# Recognition of a Tetratricopeptide Repeat Protein by a Helical Minibinder

The target is a tetratricopeptide repeat protein from Atribacteria bacterium.

Target sequence: MKALDLATSSSSPPSGNTGIIIYLNTRIGYIYYEKKKYSQAIKYLEKAEVMSPHYLEAVYYLGLSYDKIGEKEKARKFLSRVIELAPQSEFAQEAEKKLKKFE

Starting binder sequence: MSPRERAQAAEIARLLFEAVEDPELSAREIYELAFRAGQSPAMRPDVLRRLEQIMEKVRREGDRDEAREVIRFLAELDPAFAALLPELN

Computed backbone of the complex, before any changes:
């Protein structure tokens, strides 16, 4: 499942200036993630996560980025949060697949 | 504009500036970010319209110099972006 497909299946983006800042940090982080620049991705995704700990896209890619740099416990933390927050979401389905591989 | 709203607009501009200056980001990626930033409630409707026109040209032509023109355009219309003009050159 592509990240674009995950984003297009989401509800409307957050509103207001705060929501735009969360969105921009998340999208920039996602772009760096796709370019395999995981440490840079983490810096932007963490800014989004701090501002909105329940913004699924940011939390999901933050978890994936930590996994890519070998921070397995942080990856597990954030991927588990995706499942807890939105168990019926496509993000949660993908997070479960990733967590099974951590065993 | 309140101090909070000014800070938020400055942060949005800063994120766009960082994206425009990164050679790893494509013109389409920059266009997407700029288009969403232009929907900020702090932006005036005429700024949004002009941003869309400029970003359509950037999207079509893919020129990073055109992306810098978007930031210059924003700085002329919204004071929050003006602090970035010296950094574009």
């Amino acid at each position: 499942m592509k990240a674009l497909d995950l984003a297009t299946s989401s509800s409307s983006p957050p509103s207001g200036n705060t929501g735009i800042i969360i969105y921009l940090n998340t999208r920039i982080g996602y772009i760096y993630y796709e370019k395999k620049k995981y440490s840079q991705a983490i810096k932007y995704l963490e800014k989004a996560e701090v501002m909105s700990p329940h913004y699924l896209e940011a939390v999901y890619y933050l978890g994936l980025s930590y996994d890519k740099i070998g921070e397995k416990e942080k990856a597990r933390k954030f991927l588990s949060r995706v499942i807890e927050l939105a168990p019926q979401s496509e993000f949660a389905q993908e997070a479960e697949k990733k967590l099974k591989k951590f065993e | 504009m309140s101090p909070r709203e000014r800070a938020q607009a400055a942060e949005i501009a800063r994120l766009l500036f960082e994206a425009v200056e990164d050679p790893e980001l494509s013109a389409r990626e920059i266009y997407e970010l700029a288009f969403r930033a232009g929907q900020s409630p702090a932006m005036r409707p005429d700024v949004l319209r002009r941003l869309e026109q400029i970003m359509e040209k950037v999207r079509r032509e893919g020129d990073r110099d055109e992306a810098r023109e978007v930031i210059r355009f924003l700085a002329e219309l919204d004071p929050a972006f003006a602090a970035l003009l010296p950094e574009l050159n």

The structures were computed, and so was every verdict on whether a replacement strengthened, weakened or preserved binding; nothing here was measured.

## P41V and D78Y

The baseline, meaning the best design so far, was at first the starting binder. This mutant carried two replacements. P41, in the binder's third helix, only grazed the target's G16, and D78, in a loop, had no lasting contact with the target.

Predicted binding of the binder after P41V and D78Y was worse than that of the baseline, which stayed unchanged. Neither V41 nor Y78 held a steady contact. Elsewhere, the binder's L16 gained packing against the target's L24 and S40 gained packing against I20, but E32 lost its salt bridge with R27. That lost charge pair may explain the decline, though the two replacements cannot be separated.

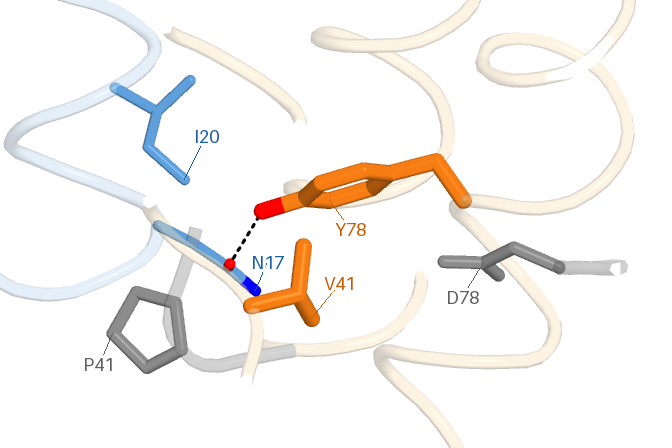
P41V and D78Y in close-up, with old side chains in gray, new ones in orange and the target's N17 and I20 in blue; the old binder is laid onto the new pose. Each close-up shows one of several predicted models, with close polar atoms joined by dashes; the text follows the consensus of the predictions, so the two can differ.

## E11H, I12T, E29Q and P41K

Four replacements came together. On the binder's first helix, E11 lay against the target's I21, and I12 packed into a greasy patch of I20, I21 and L24. On the second helix, E29 packed on I31 and formed a salt bridge with K35. P41 again merely grazed G16.

Introduced into the binder, this set gave a predicted affinity that was severely compromised, so the baseline was kept. The complex could not be modelled reliably, and the new side chains therefore have no trustworthy contacts to report. A likely contributor is the loss of apolar surface at position 12, where threonine is smaller and more polar than isoleucine, but the set does not isolate it.

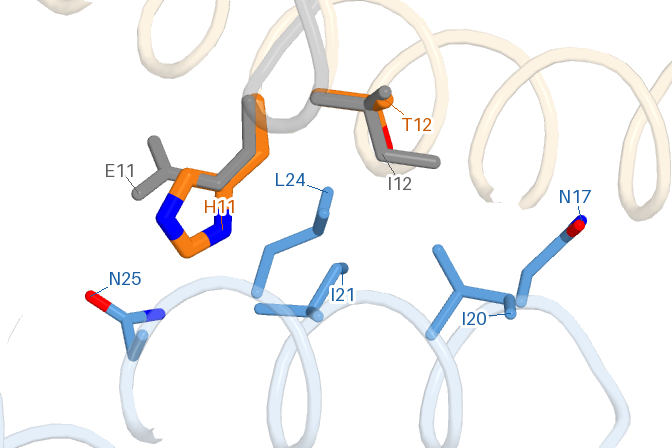
I12T and E11H in close-up, with the target's N17, I20, I21, L24 and N25.

## Q8E, L15R, E18D and R36Y

Three of these replacements fell on the first helix. Q8 packed on the target's N17 and I21 and hydrogen-bonded to T18; L15 was buried among L24, N25, I28 and Y44; E18 hydrogen-bonded to Y44. The fourth was on the second helix, where R36 packed on Y23.

According to the prediction, the four together made the binder much worse at holding the target, and the baseline stood. Again no dependable arrangement of the complex emerged, so the fate of each contact is unknown. Placing a charged arginine where leucine had met L24 and I28 is a plausible cause, although the other three replacements may have shared in the damage.

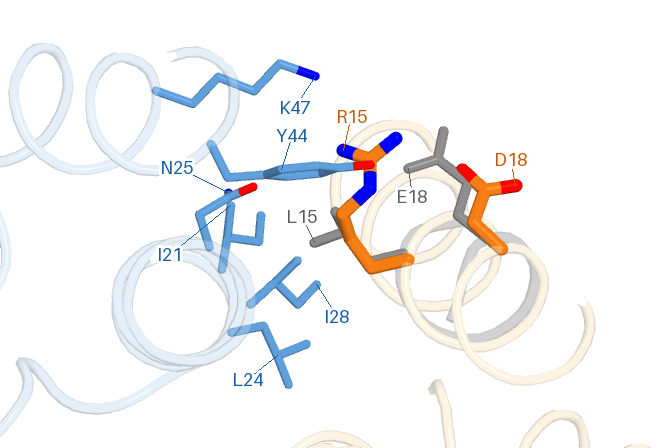
L15R and E18D in close-up, with the target's I21, L24, N25, I28, Y44 and K47.

## E24D and L48F

E24 sits in the loop between the binder's first two helices. Its backbone hydrogen-bonded to the target's K35, while the residue packed on K37. L48, in the third helix, had no steady contact with the target.

Set against the baseline, the mutant with E24D and L48F was predicted to be equivalent, and it was not carried forward. D24 kept the backbone hydrogen bond and the packing, and gained a salt bridge with K37. F48 still touched nothing consistently. Aspartate keeps glutamate's negative charge, which probably explains why this lysine-rich edge accepted the exchange.

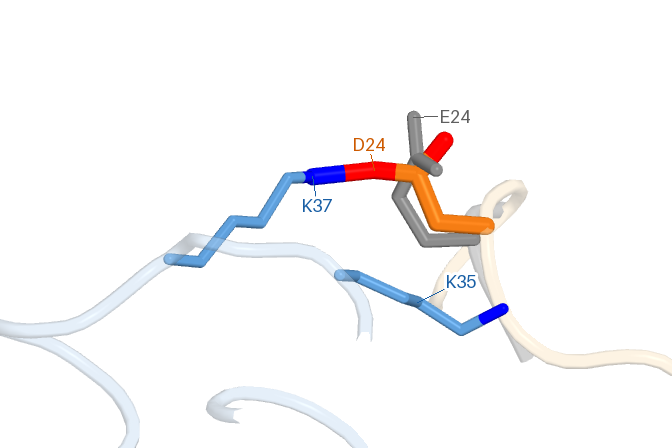
E24D in close-up, with the target's K35 and K37.

## L15Y, E18W, E32M and A42H

This mutant changed L15, packed among the target's L24, N25, I28 and Y44, and E18, hydrogen-bonded to Y44. It also changed E32, on the second helix, which hydrogen-bonded to Y23 and formed a salt bridge with R27. A42, on the third helix, had no steady contact.

Predicted binding of the binder after these four replacements was far worse than that of the baseline, which remained in place. The modelled complex was too uncertain for the new contacts to be read. Methionine cannot replace glutamate's charge opposite R27, and that may have contributed, but the result belongs to the whole set.

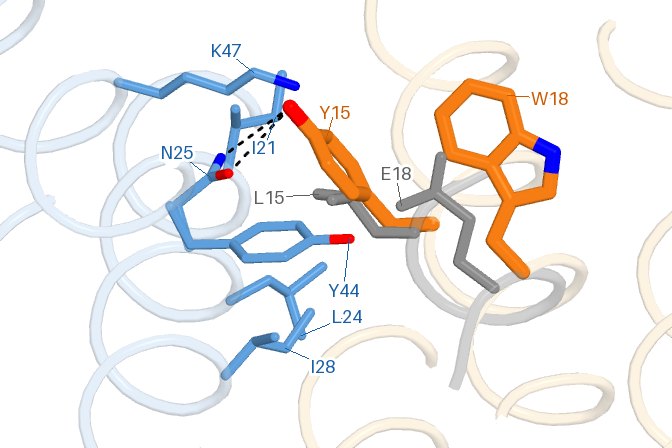
L15Y and E18W in close-up, with the target's I21, L24, N25, I28, Y44 and K47.

## E29W

This single replacement was at E29, on the second helix. The glutamate packed on the target's I31 and formed a salt bridge with K35.

Introduced into the binder, E29W gave a predicted affinity that was heavily compromised, and the baseline kept its glutamate. No reliable pose was found for the mutant, so it is unclear where W29 would sit. Tryptophan offers a large apolar surface but no charge to pair with K35. The loss of that pairing is a reasonable explanation, and here no other replacement confuses the comparison.

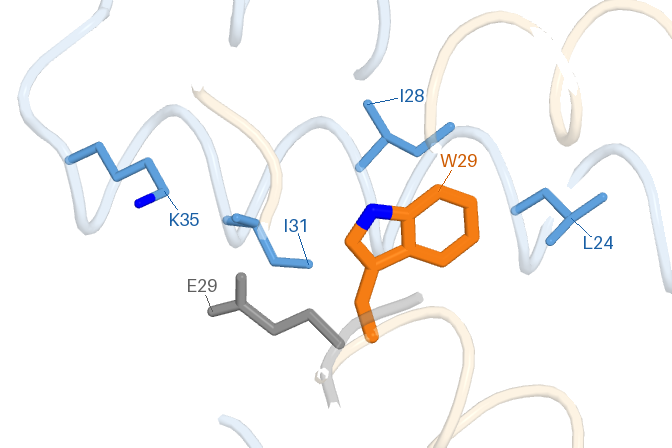
E29W in close-up, with the target's L24, I28, I31 and K35.

## R4K

R4 lies near the start of the first helix, where it came only loosely near the target's T18.

According to the prediction, R4K made the binder no better or worse at holding the target, and the baseline was left as it was. K4 made no steady contact. The exchange preserved the positive charge and gave up only a fleeting touch, so a neutral result is unsurprising.

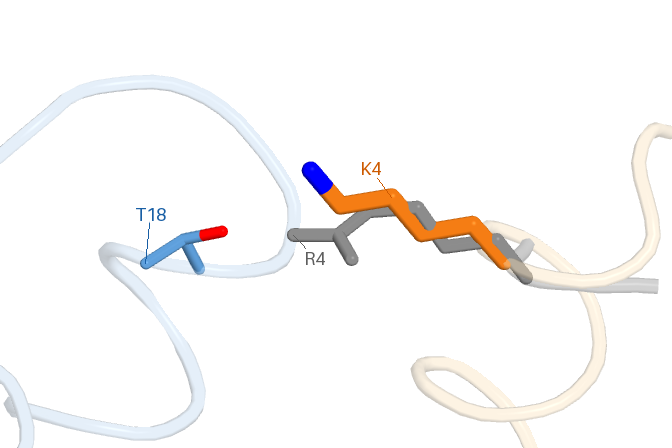
R4K in close-up, with the target's T18.

## R36V and F73R

R36, on the second helix, packed on the target's Y23. F73, on the binder's fourth helix, had no steady contact with the target.

Set against the baseline, the mutant with R36V and F73R was predicted to be better, and both replacements were carried forward. V36 still packed on Y23 and now also met L24, while R73 made no lasting contact. Valine's apolar side chain may suit these neighbors, but the pair was tested together, so neither replacement can claim the gain.

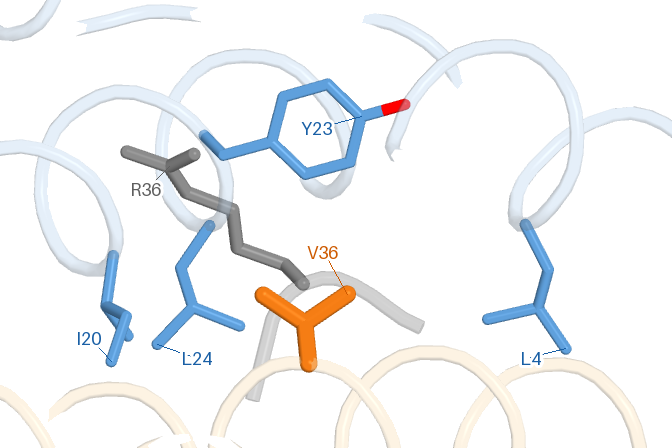
R36V in close-up, with the target's L4, I20, Y23 and L24; the old binder is laid onto the new pose.

## E11N and E18D

Both positions are on the first helix of the new baseline. E11 packed on the target's I21, and E18 hydrogen-bonded to Y44.

Predicted binding of the binder after E11N and E18D was worse than that of the baseline, which did not change. N11 still packed on I21, but D18 lost the contact with Y44. The binder's R14 also moved out of its close, like-charged approach to K47, a change that would not be expected to hurt. The likelier cause is aspartate's shorter side chain, which may not reach Y44, though E11N could have added to the loss.

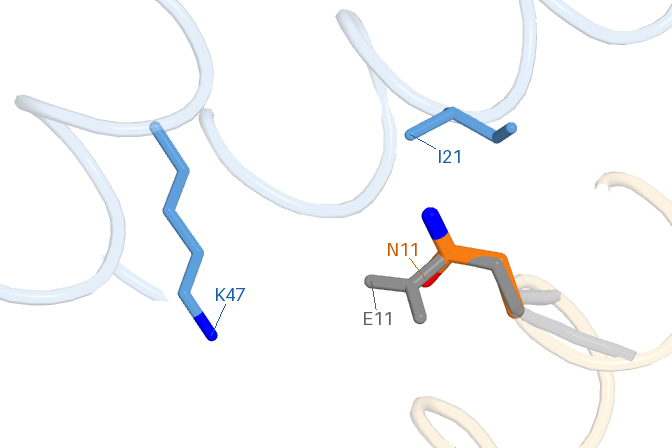
E11N in close-up, with the target's I21 and K47.

## E24K

In the baseline, the loop residue E24 hydrogen-bonded through its backbone to the target's K35, packed on K37 and formed a salt bridge with K37.

Introduced into the binder, E24K gave a predicted affinity that was compromised, and glutamate was retained. K24 kept the backbone hydrogen bond but lost both the packing and the salt bridge. The replacement put a positive charge near the target's own lysines, and repulsion there probably explains the decline.

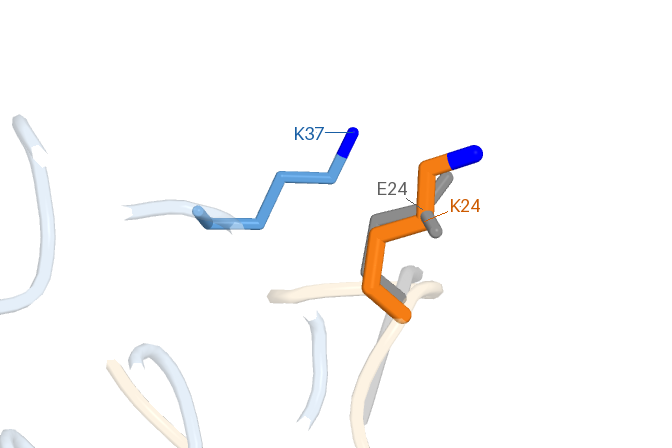
E24K in close-up, with the target's K37.

## E66F

E66, on the fourth helix, had no steady contact with the target.

According to the prediction, E66F made the binder better at holding the target, and it joined the baseline. F66 packed on the target's L4. An aromatic, apolar side chain suits a leucine neighbor better than a charged glutamate does, which is the likely reason. Because the replacement was made alone, the predicted gain can be assigned to it.

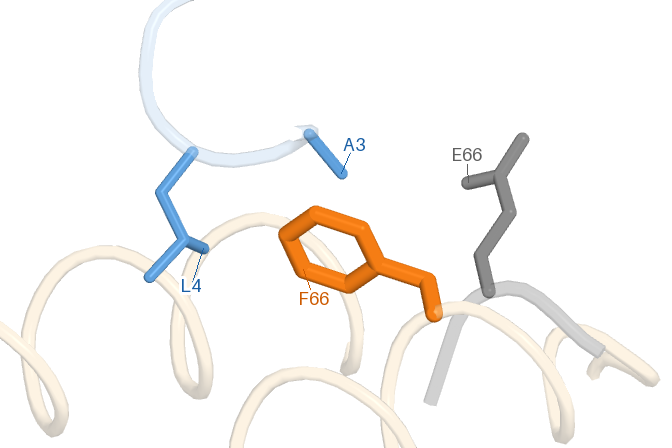
E66F in close-up, with the target's A3 and L4.

## E24A, L25F, V36R and E52R

In the loop, E24 made its backbone hydrogen bond to the target's K35 and packed on K37, while L25 packed on I31 and Y32. V36, on the second helix, touched P14, Y23 and L24. E52, on the third helix, had no steady contact.

Set against the baseline, the mutant with these four replacements was predicted to be better, and all four were carried forward. A24 kept only the backbone hydrogen bond. F25 held I31 and Y32 and added I28. R36, the original residue restored, packed on I20 and Y23, and R52 touched nothing steadily. Elsewhere, E32 gained a hydrogen bond to Y23, while L33 lost its packing on I31. Phenylalanine's larger apolar surface is a plausible source of the gain, but no single replacement was isolated.

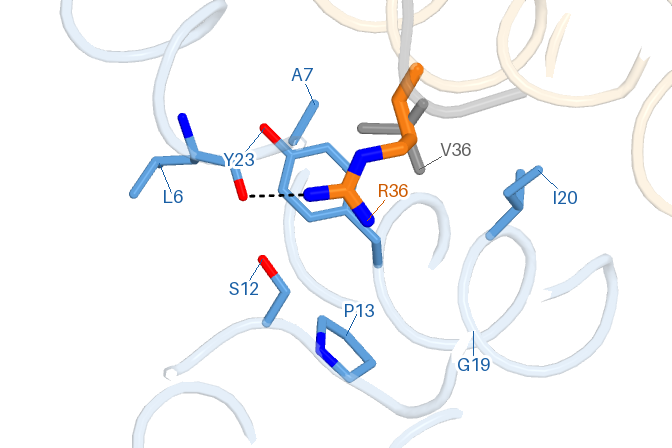
V36R in close-up, with the target's L6, A7, S12, P13, G19, I20 and Y23.

## L15Y, Q39V, S40Y and R73Q

L15 packed on the target's L24, N25, I28 and Y44. Near the end of the second helix, Q39 brushed I20, and in the following loop S40 hydrogen-bonded to N17. R73, on the fourth helix, came loosely near D5.

Predicted binding of the binder after these replacements was far worse than that of the baseline, which was kept. Y15 gained a hydrogen bond to N25 and still packed on N25, I28 and Y44, but it lost L24. V39, Y40 and Q73 had no steady contacts, so the bond from position 40 to N17 was gone. E32 also lost its hydrogen bond to Y23. New packing by L33 on R27 and I31, and by A37 on L24, evidently did not compensate. The lost polar contacts may be part of the reason, but the replacements remain entangled.

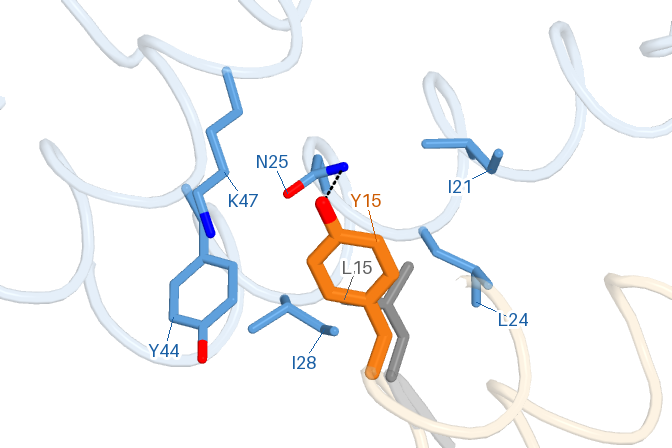
L15Y in close-up, with the target's I21, L24, N25, I28, Y44 and K47.

## I12Y

I12, on the first helix, packed on the target's N17, I20 and I21.

Introduced into the binder, I12Y gave a predicted affinity that was compromised, so isoleucine stayed. Y12 kept all of that packing, and its side chain added hydrogen bonds to both the side chain and the backbone of N17. Q8 exchanged its hydrogen bond to T18 for one to N17. These contacts do not explain the decline. Tyrosine's greater bulk may fit less well in this spot, but that is only a guess.

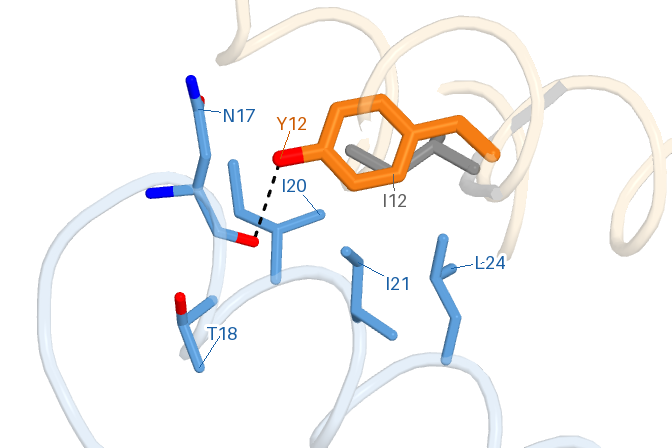
I12Y in close-up, with the target's N17, T18, I20, I21 and L24.

## A24G

In the baseline, the loop residue A24 met the target through a backbone hydrogen bond to K35.

According to the prediction, A24G made the binder no better or worse at holding the target, and alanine was kept. G24 preserved the same hydrogen bond. Since that bond does not depend on the side chain, losing alanine's methyl group probably mattered little.

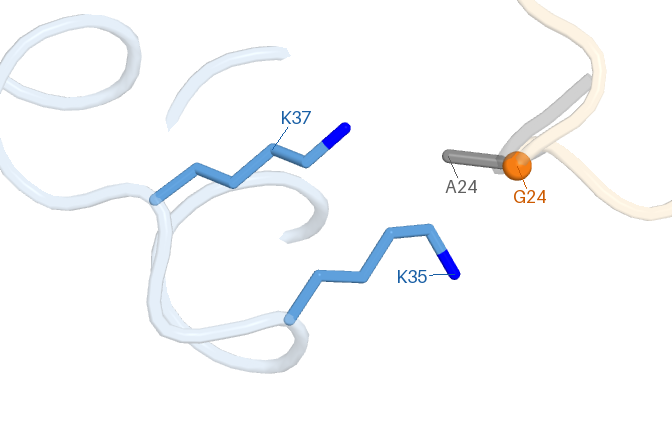
A24G in close-up, with the target's K35 and K37.

## F25Y and S40I

F25 packed on the target's I28, I31 and Y32 from the loop between the first two helices. S40, in the loop after the second helix, hydrogen-bonded to N17.

Set against the baseline, the mutant with F25Y and S40I was predicted to be far worse, and neither replacement was kept. Y25 still packed on I31 and Y32 but lost I28. I40 packed on N17 and I20, without the hydrogen bond. On the first helix, E11 lost I21 and I12 lost N17 and I20, while L33 gained packing on R27. Tyrosine's added polarity beside isoleucines may have hurt, but the effect of S40I cannot be separated from it.

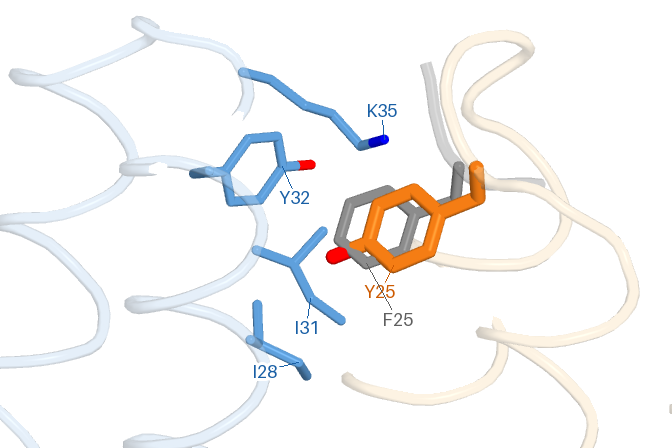
F25Y in close-up, with the target's I28, I31, Y32 and K35.

## The best design

The best design overall was the baseline that emerged from the E24A, L25F, V36R and E52R mutant. It differs from the starting binder by E24A, L25F, E52R, E66F and F73R, with arginine back at position 36. Its binding was predicted to be far better than that of the starting binder, and its interface was modelled with confidence.

Final binder sequence: MSPRERAQAAEIARLLFEAVEDPAFSAREIYELAFRAGQSPAMRPDVLRRLRQIMEKVRREGDRDFAREVIRRLAELDPAFAALLPELN

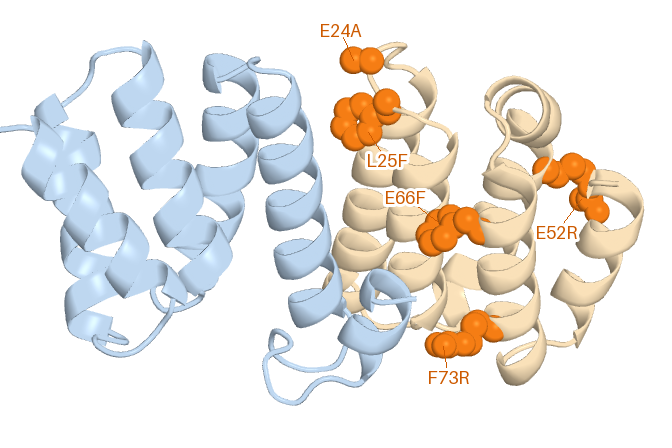
The whole final complex, with the target in pale blue, the binder in pale orange and the side chains that differ from the start shown as orange spheres.

## What this target wants from a binder

The predictions favor an apolar core on the binder's first helix. I12 meets the target's N17, I20 and I21, and L15 meets L24, N25, I28 and Y44. Tyrosine at 12 was unfavorable on its own; threonine there, and arginine or tyrosine at 15, appeared only in failing groups. Position 25 extends this surface and favors a large apolar residue: phenylalanine accompanied a gain, tyrosine a large loss, each alongside other changes.

Around that core, the target's positive charges favor acidic partners. E29 faces K35, and its replacement by tryptophan alone was predicted to be very costly. E32 faces R27 and Y23, while E18 reaches Y44; the case for keeping them is weaker because their replacements were always grouped. Position 24 accepts alanine or glycine, since its backbone makes the key bond to K35, but lysine is best avoided there.

S40, through its hydrogen bond to N17, also seems worth keeping, though it too was changed only in groups. At position 66, phenylalanine is clearly favored; in the final complex it packs on M1. Position 36 gives no clear preference, since both valine and arginine appeared in improved designs. The contributions of R52 and R73, which lack steady contacts in the final complex, remain unresolved.